The starting design was a helical minibinder of 67 residues, modelled against a bacterial extradiol dioxygenase.

Target sequence: MSQSLFLVTLVVDDYDRAKDFYCGALGFDCLQDDVQPDGKRWVVVRPKGSDAAFLLAQAANDRQMAAMGNQTGGRVGFFLKTDDFAGDHESMLAKGVQFLEAPRHESYGTVAVFADPYGNTFDLIEHAAG

Starting design: GLESDMEKYFRDRQMQDDFMDMLYEAAANGDEARMKELIQEAKDRGDLASLGVAQVMQHYFDKIMAQ

Predicted structure:
């Protein structure tokens, strides 16, 4: 199989606020931030070690603004794997990331749901060694 | 091994999403009585994980759902 998911769009209100969260608080790399002649930007942020990345897309109308943080109708939309849950959780808390539960230690691993500033929800999960 | 753990993970994720969806719907409808009912059900079960999520989610979701 030669297909792979490349980019996932996140609708945001402001490119720089979103970059501050994803790169500053979550530690993602900013792969691109290209300003186009009309002032729109091509902003790509990627978790370290991931092939897939996020495209940060500024909302262009009221419908897109209303969908911001609600791209899945409220279900957890993203699943972020980590090899050091305790370290990432501590760092993210120190940077003000909103976790929606205390960490759960299950047979399958350690997991907790967090939200970005827009309300997009993520599992942070470290899988148990098999 | 991993398939069994992944099935448990997906089941837990589905159950938590369903509970959060009920909280979202109550908040969107302004149904404070329903939110209190859901929280009380978690308390009655002694389900500290669900109770923790419900209380935290109520606080943050009031901001999110106000849109």
């Amino acid at each position: 199989m030669s297909q792979s998911l490349f980019l996932v769009t996140l609708v945001v209100d402001d490119y720089d606020r979103a970059k501050d969260f994803y790169c500053g608080a979550l530690g993602f790399d900013c792969l691109q931030d290209d300003v186009q002649p009309d002032g729109k930007r091509w902003v790509v942020v990627r978790p370290k070690g991931s092939d897939a990345a996020f495209l940060l897309a500024q909302a262009a109308n009221d419908r897109q603004m209303a969908a911001m943080g609600n791209q899945t109708g409220g279900r957890v939309g993203f699943f972020l794997k980590t090899d050091d849950f305790a370290g990432d959780h501590e760092s993210m808390l120190a940077k003000g990331v909103q976790f929606l539960e205390a960490p759960r230690h299950e047979s399958y691993g350690t997991v907790a749901v967090f939200a970005d500033p827009y309300g997009n929800t993520f599992d942070l999960i470290e899988h148990a060694a098999g | 091994g991993l398939e069994s753990d992944m099935e448990k993970y997906f089941r837990d994720r589905q159950m938590q999403d369903d509970f959060m969806d009920m909280l979202y719907e109550a908040a969107a409808n302004g149904d404070e009585a329903r939110m209190k009912e859901l929280i009380q059900e978690a308390k009655d079960r002694g389900d500290l994980a669900s109770l923790g999520v419900a209380q935290v989610m109520q606080h943050y979701f009031d901001k999110i759902m106000a849109q």

Nothing was tested at the bench: all structures and changes in binding described here are computed predictions.

The binder sat with its first helix across the target's strands and neighbouring loops. Its Tyr9 lay among target Phe79, Tyr108, Ile125 and His127 and hydrogen-bonded to target Asp123, which also formed a salt bridge with binder Arg13. Binder Asp5, Lys8 and Asp12 gathered around target Tyr108, while binder Gln16 hydrogen-bonded to target Glu101 and binder Asp17 and Asp18 paired with target Arg75. From the binder's third helix, Val56 rested on target Leu100.

Tyr24Asn, applied to this binder, yielded a much tighter predicted binder. Toward the end of the first helix, the tyrosine had made no lasting contact, and the smaller asparagine only grazed target Gly73 and Gly74. Elsewhere, binder Asp21 gained a salt bridge to target Arg75, and the backbone of binder Leu51 gained a hydrogen bond to target Arg104. The benefit may therefore have been indirect, through better seating of the helices. This became the best design so far.

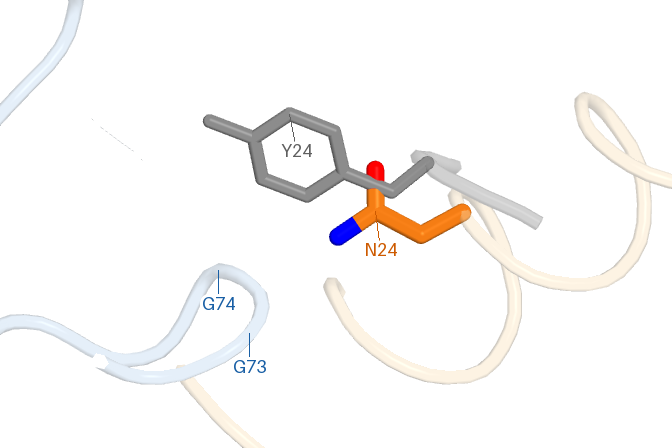
Tyr24Asn beside target Gly73 and Gly74, with the old side chain in gray, the new one in orange and target residues in blue. Here and below, any dashes link polar atoms that lie close in one sampled model; the text counts only contacts that most of the models share.

Due to Lys8Gly, the modelled interaction was severely undermined. In the best design so far, this first-helix lysine formed a salt bridge with target Glu106 and lay against target Tyr108, whereas glycine hardly reached the ring. The binder shifted, bringing its Val53 onto target Glu101 but losing the contacts of its Asp21, Leu51 and Gln55 with target Arg75, Arg104 and Glu101, respectively. Glycine also tends to destabilize helices, which may have added to the cost. Lys8 was retained.

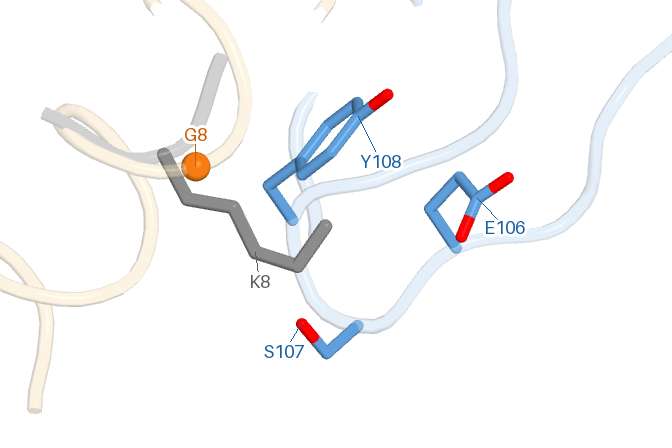
Lys8Gly with target Glu106, Ser107 and Tyr108.

Consider next Asp5Trp+Gln14Tyr+Asp21Leu+Gln55Phe. It hurt predicted binding badly and was dropped. In the binder's first helix, Asp5 had leaned on target Tyr108, Gln14 had brushed target Arg75, and Asp21 had paired with that arginine. In its third helix, Gln55 had met target Glu101 and hydrogen-bonded to the backbone of target Ala102. Trading these polar groups for bulkier, more hydrophobic ones plausibly broke those bonds, but the variant could not be placed reliably, and no single substitution can be blamed.

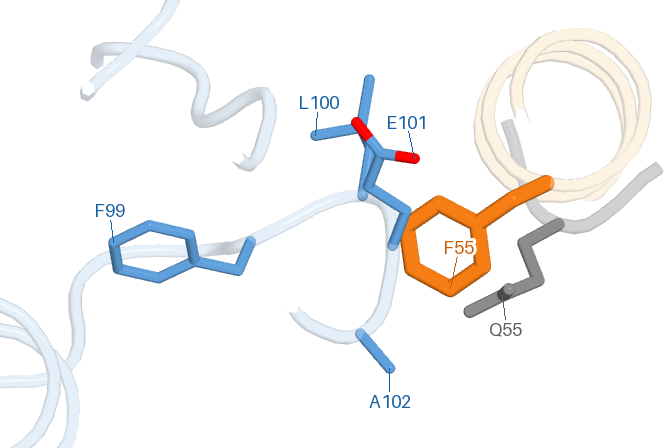
Gln55Phe, overlaid on the earlier design's pose, with target Phe99, Leu100, Glu101 and Ala102.

As a result of Asn24Asp, predicted affinity was lost. The faint contact with target Gly73 and Gly74 disappeared, as did a hydrogen bond from binder Asp17 to the backbone of target Val76. The two side chains are nearly the same size, so charge is the likelier cause: another acid on the helix face bearing binder Asp17 and Asp21 may have unsettled that stretch. Asn24 stayed.

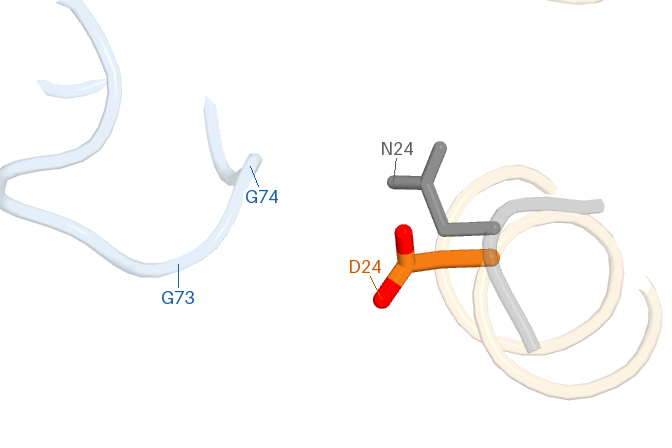
Asn24Asp near target Gly73 and Gly74.

Asp17Leu, applied to the best design so far, gave a far looser predicted binder and was discarded. From the first helix, the aspartate had lain against target Arg75 and hydrogen-bonded to the backbone of target Val76. Leucine can neither make that bond nor complement the arginine's charge, which may be why no dependable binding arrangement emerged.

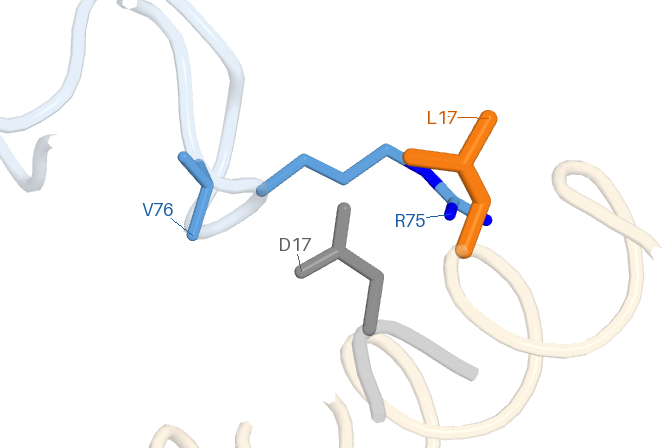
Asp17Leu, overlaid on the earlier design's pose, with target Arg75 and Val76.

With Gln16Met, the computed interaction was reinforced. By this stage the first-helix glutamine only skimmed target Glu101, Arg104 and Val113, whereas methionine settled against Arg104. An arginine has a hydrocarbon stem beneath its charged tip, which probably suited the flexible, nonpolar side chain. The third helix also adjusted: binder Leu48 met target Arg104 and Glu106, and the backbone of binder Ala49 hydrogen-bonded to that glutamate. In exchange, binder Asp17 and Leu51 lost their hydrogen bonds to the target, and binder His59 left target Gln98. Met16 was carried forward alongside Asn24.

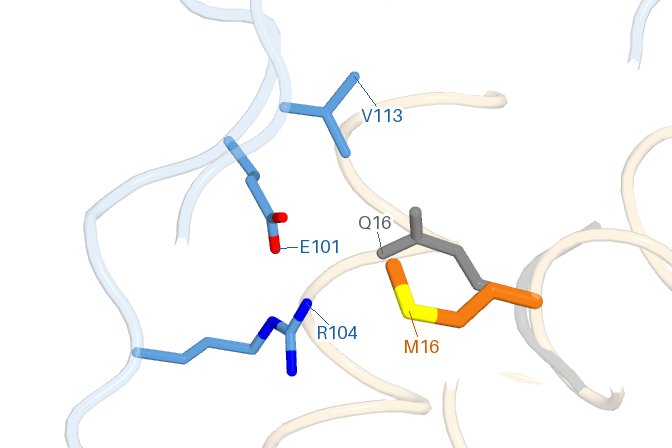
Gln16Met with target Glu101, Arg104 and Val113.

Now take Leu2Asn+Asp5Leu+Val56Ile+His59Tyr. It helped predicted binding and became the best design so far. Binder position 2, in a loop, stayed clear of the target, while Leu5 kept the aspartate's contact with target Tyr108 and added target Ser107. In the binder's third helix, Ile56 reached beyond target Leu100 to Glu101 and Val113, and Tyr59 covered target Gln98 as well as Leu100. Broader packing by both helices is a reasonable explanation, although this design alone could not show which substitution mattered.

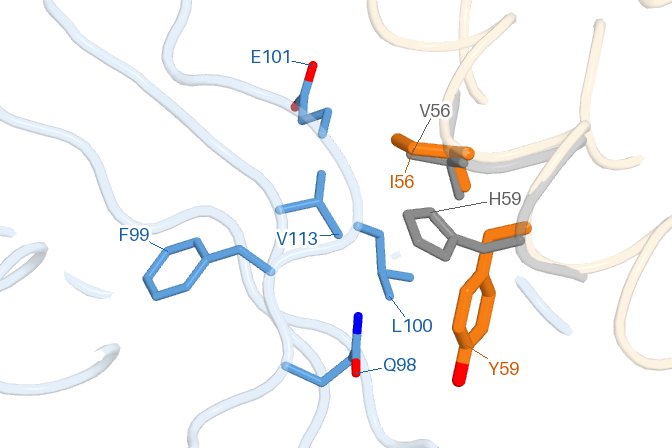
Val56Ile and His59Tyr with target Gln98, Leu100, Glu101 and Val113.

Following Tyr59Glu, computed affinity fell. The ring had rested on target Gln98 and Leu100, and glutamate held on to neither, probably because a charged group is a poor partner for leucine. Binder Tyr60 also came off target Leu100. Meanwhile binder Asp17 took over from Asp21 in the salt bridge to target Arg75 and regained its bond to the backbone of target Val76. The substitution was not kept.

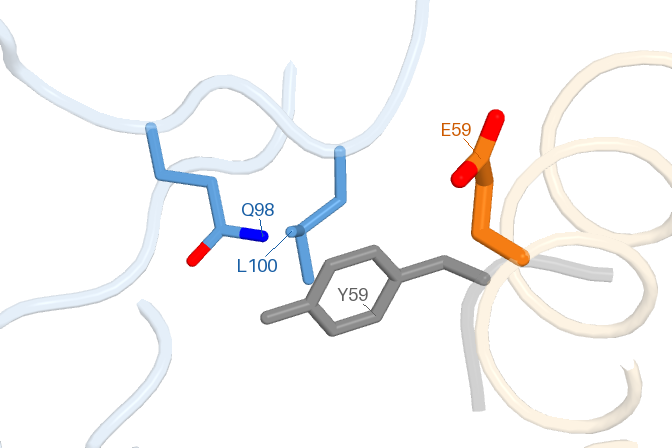
Tyr59Glu with target Gln98 and Leu100.

Gln14Thr yielded a binder predicted to be about equivalent to the best design so far. This first-helix glutamine had only a glancing contact with target Arg75, and threonine had no steady partner, so little seems to have been at stake. Gln14 remained.

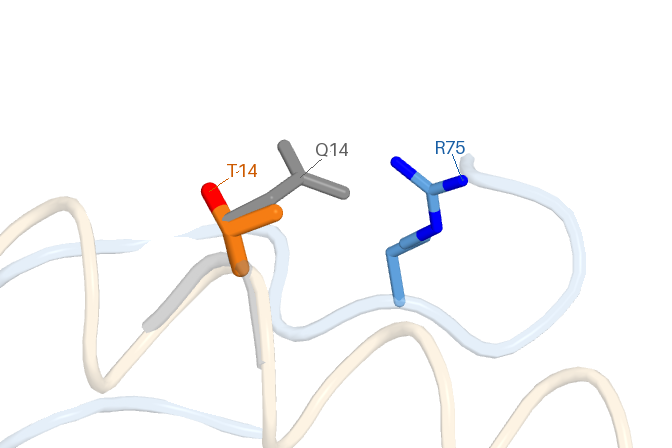
Gln14Thr near target Arg75.

With Leu5His, the modelled interaction was essentially undisturbed. Histidine lay against target Ser107 and Tyr108 as leucine had, and added a hydrogen bond to the serine's backbone. A new hydrogen bond need not be a net gain, since both partners must give up water to form it, and that may have applied here. Leu5 was kept.

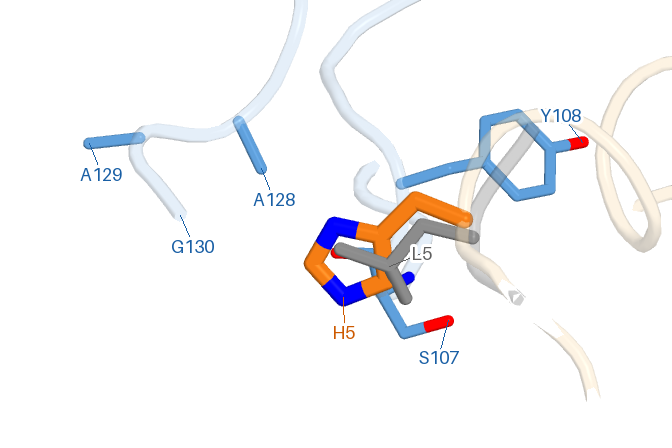
Leu5His with target Ser107, Tyr108, Ala128, Ala129 and Gly130.

Consider next Tyr59His. It left predicted binding about the same, and Tyr59 stayed. The restored histidine gave up target Gln98 but still lay on target Leu100, suggesting that the leucine was the more important partner and that either ring could cover it. This reversal also implied that His59Tyr was not the main source of the earlier combined gain.

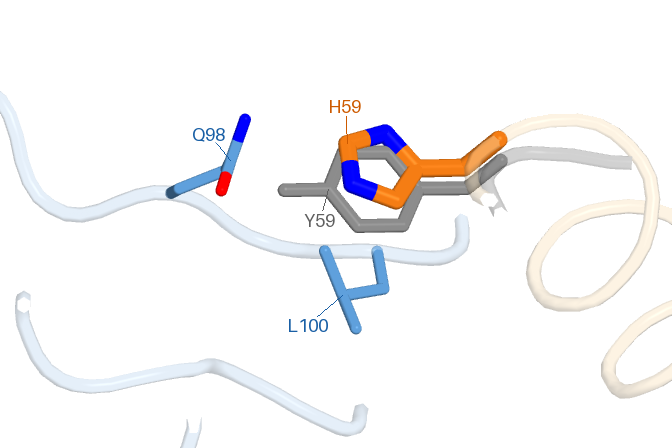
Tyr59His with target Gln98 and Leu100.

As a result of Tyr60Met, predicted affinity was neither appreciably gained nor lost. The third-helix tyrosine had touched target Leu100, whereas methionine made no persistent contact. That touch appeared dispensable, perhaps because binder Ile56 and Tyr59 already covered the same leucine. The substitution was not adopted.

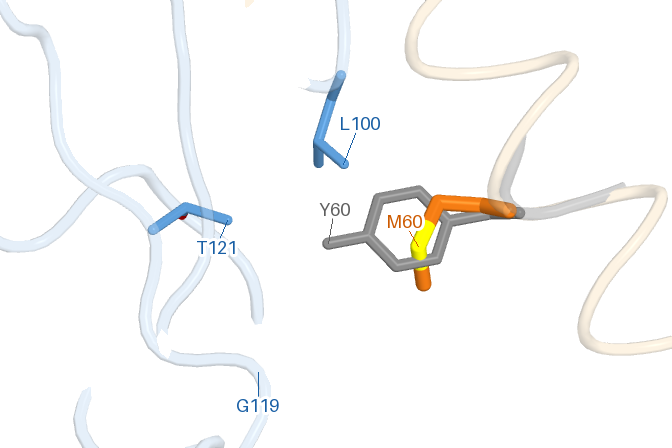
Tyr60Met with target Leu100, Gly119 and Thr121.

Asn2Ser+Met16Gln+Asn24Phe+Tyr59Lys, applied together, yielded a much looser predicted binder and was set aside. Binder position 2 remained out of contact, Phe24 lost the light touch on target Gly73 and Gly74, and Lys59 lost target Gln98 and Leu100. Binder Gln16 hydrogen-bonded to target Glu101 in place of methionine's packing against target Arg104. Binder Leu48 and Asp21 lost their contacts too, and new ones from binder Asp17, Asp18 and Ala49 evidently did not compensate. The set removed two individually favourable residues, Met16 and Asn24, but the loss cannot be divided among its members.

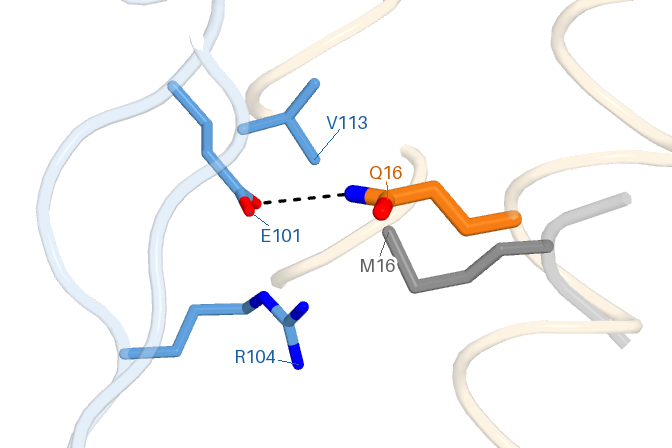
Met16Gln with target Glu101, Arg104 and Val113.

After Tyr60Phe, the computed interaction was much as before. Phenylalanine kept the ring's contact with target Leu100, so the hydroxyl seemed to contribute little. Binder Tyr9 lost its contact with target Phe79 at no evident cost. Tyr60 was retained.

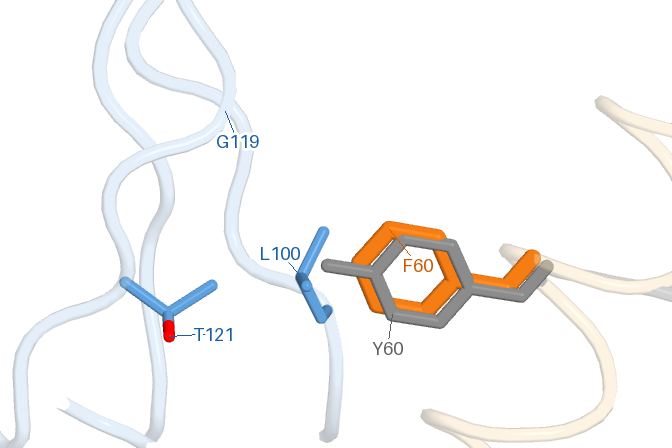
Tyr60Phe with target Leu100, Gly119 and Thr121.

Now take Lys8Tyr. It greatly hurt predicted binding and was not kept. Lysine had offered a charge to target Glu106 and a slender chain to target Tyr108, and with tyrosine the binder had no trustworthy placement. Since both tiny glycine and a large aromatic fared poorly here, loss of the salt bridge is a plausible common cause.

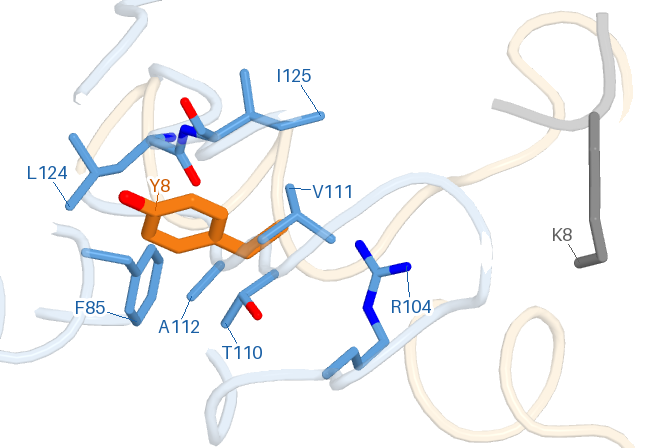
Lys8Tyr, overlaid on the earlier design's pose, with target residues including Phe85, Arg104, Val111 and Ile125.

As a result of Lys8Leu+Tyr9Phe+Ala49Glu+Tyr59Ile, predicted affinity dropped sharply, and the design was discarded. Its position on the target was too uncertain to read new contacts from. On the binder, Leu8 lacked the charge for target Glu106, Phe9 lacked the hydroxyl for target Asp123, and Ile59 replaced the ring on target Gln98 and Leu100. Glu49 put an acid where the binder's backbone had bonded to target Glu106, inviting repulsion. The earlier replacements of binder Lys8 make that position a suspect, but any of these substitutions could have contributed.

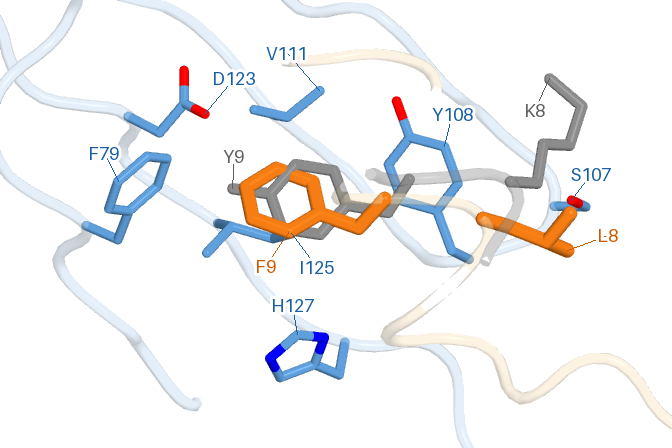
Tyr9Phe and Lys8Leu with target residues including Phe79, Tyr108, Asp123, Ile125 and His127.

The best design overall carried Leu2Asn+Asp5Leu+Gln16Met+Tyr24Asn+Val56Ile+His59Tyr. It was predicted to bind far better than the starting design, with a confidently modelled interface.

Final design: GNESLMEKYFRDRQMMDDFMDMLNEAAANGDEARMKELIQEAKDRGDLASLGVAQIMQYYFDKIMAQ

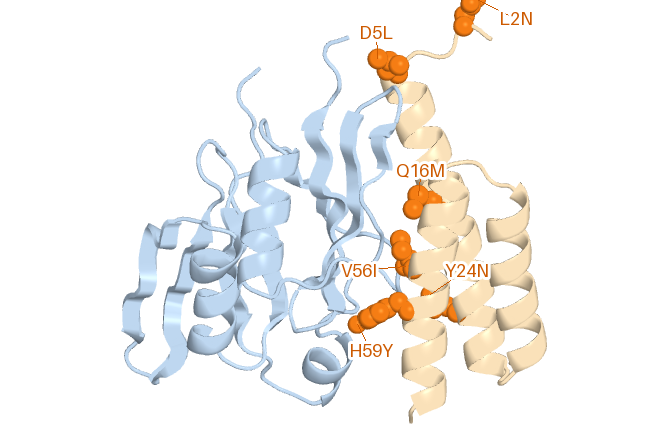
The whole final complex, with the target in pale blue, the binder in pale orange and side chains that differ from the start as orange spheres.

Against this target, the predictions favoured a first helix that kept its charged and polar anchors: lysine at position 8 for target Glu106 and Tyr108, and aspartate at 17 beside target Arg75. Binder Tyr9 and Arg13 engaged target Asp123, binder Asp12 bonded to target Tyr108, and binder Asp21 paired with target Arg75, although none of these was varied alone. The same helix did best with methionine at 16 against target Arg104 and a small, neutral asparagine at 24, while leucine and histidine served equally at 5.

In the binder's third helix, the predictions favoured covering target Leu100 with a tyrosine or histidine ring at 59, accompanied by an aliphatic residue at 56. Binder Leu48, Ala49 and Gln55 added packing and backbone hydrogen bonds, and binder positions 14 and 60 tolerated the changes tried. The computed outcomes argued against replacing binder Lys8, putting leucine at 17, placing an acid at 24 or 59, or exchanging several polar contact residues for bulky hydrophobic ones at once.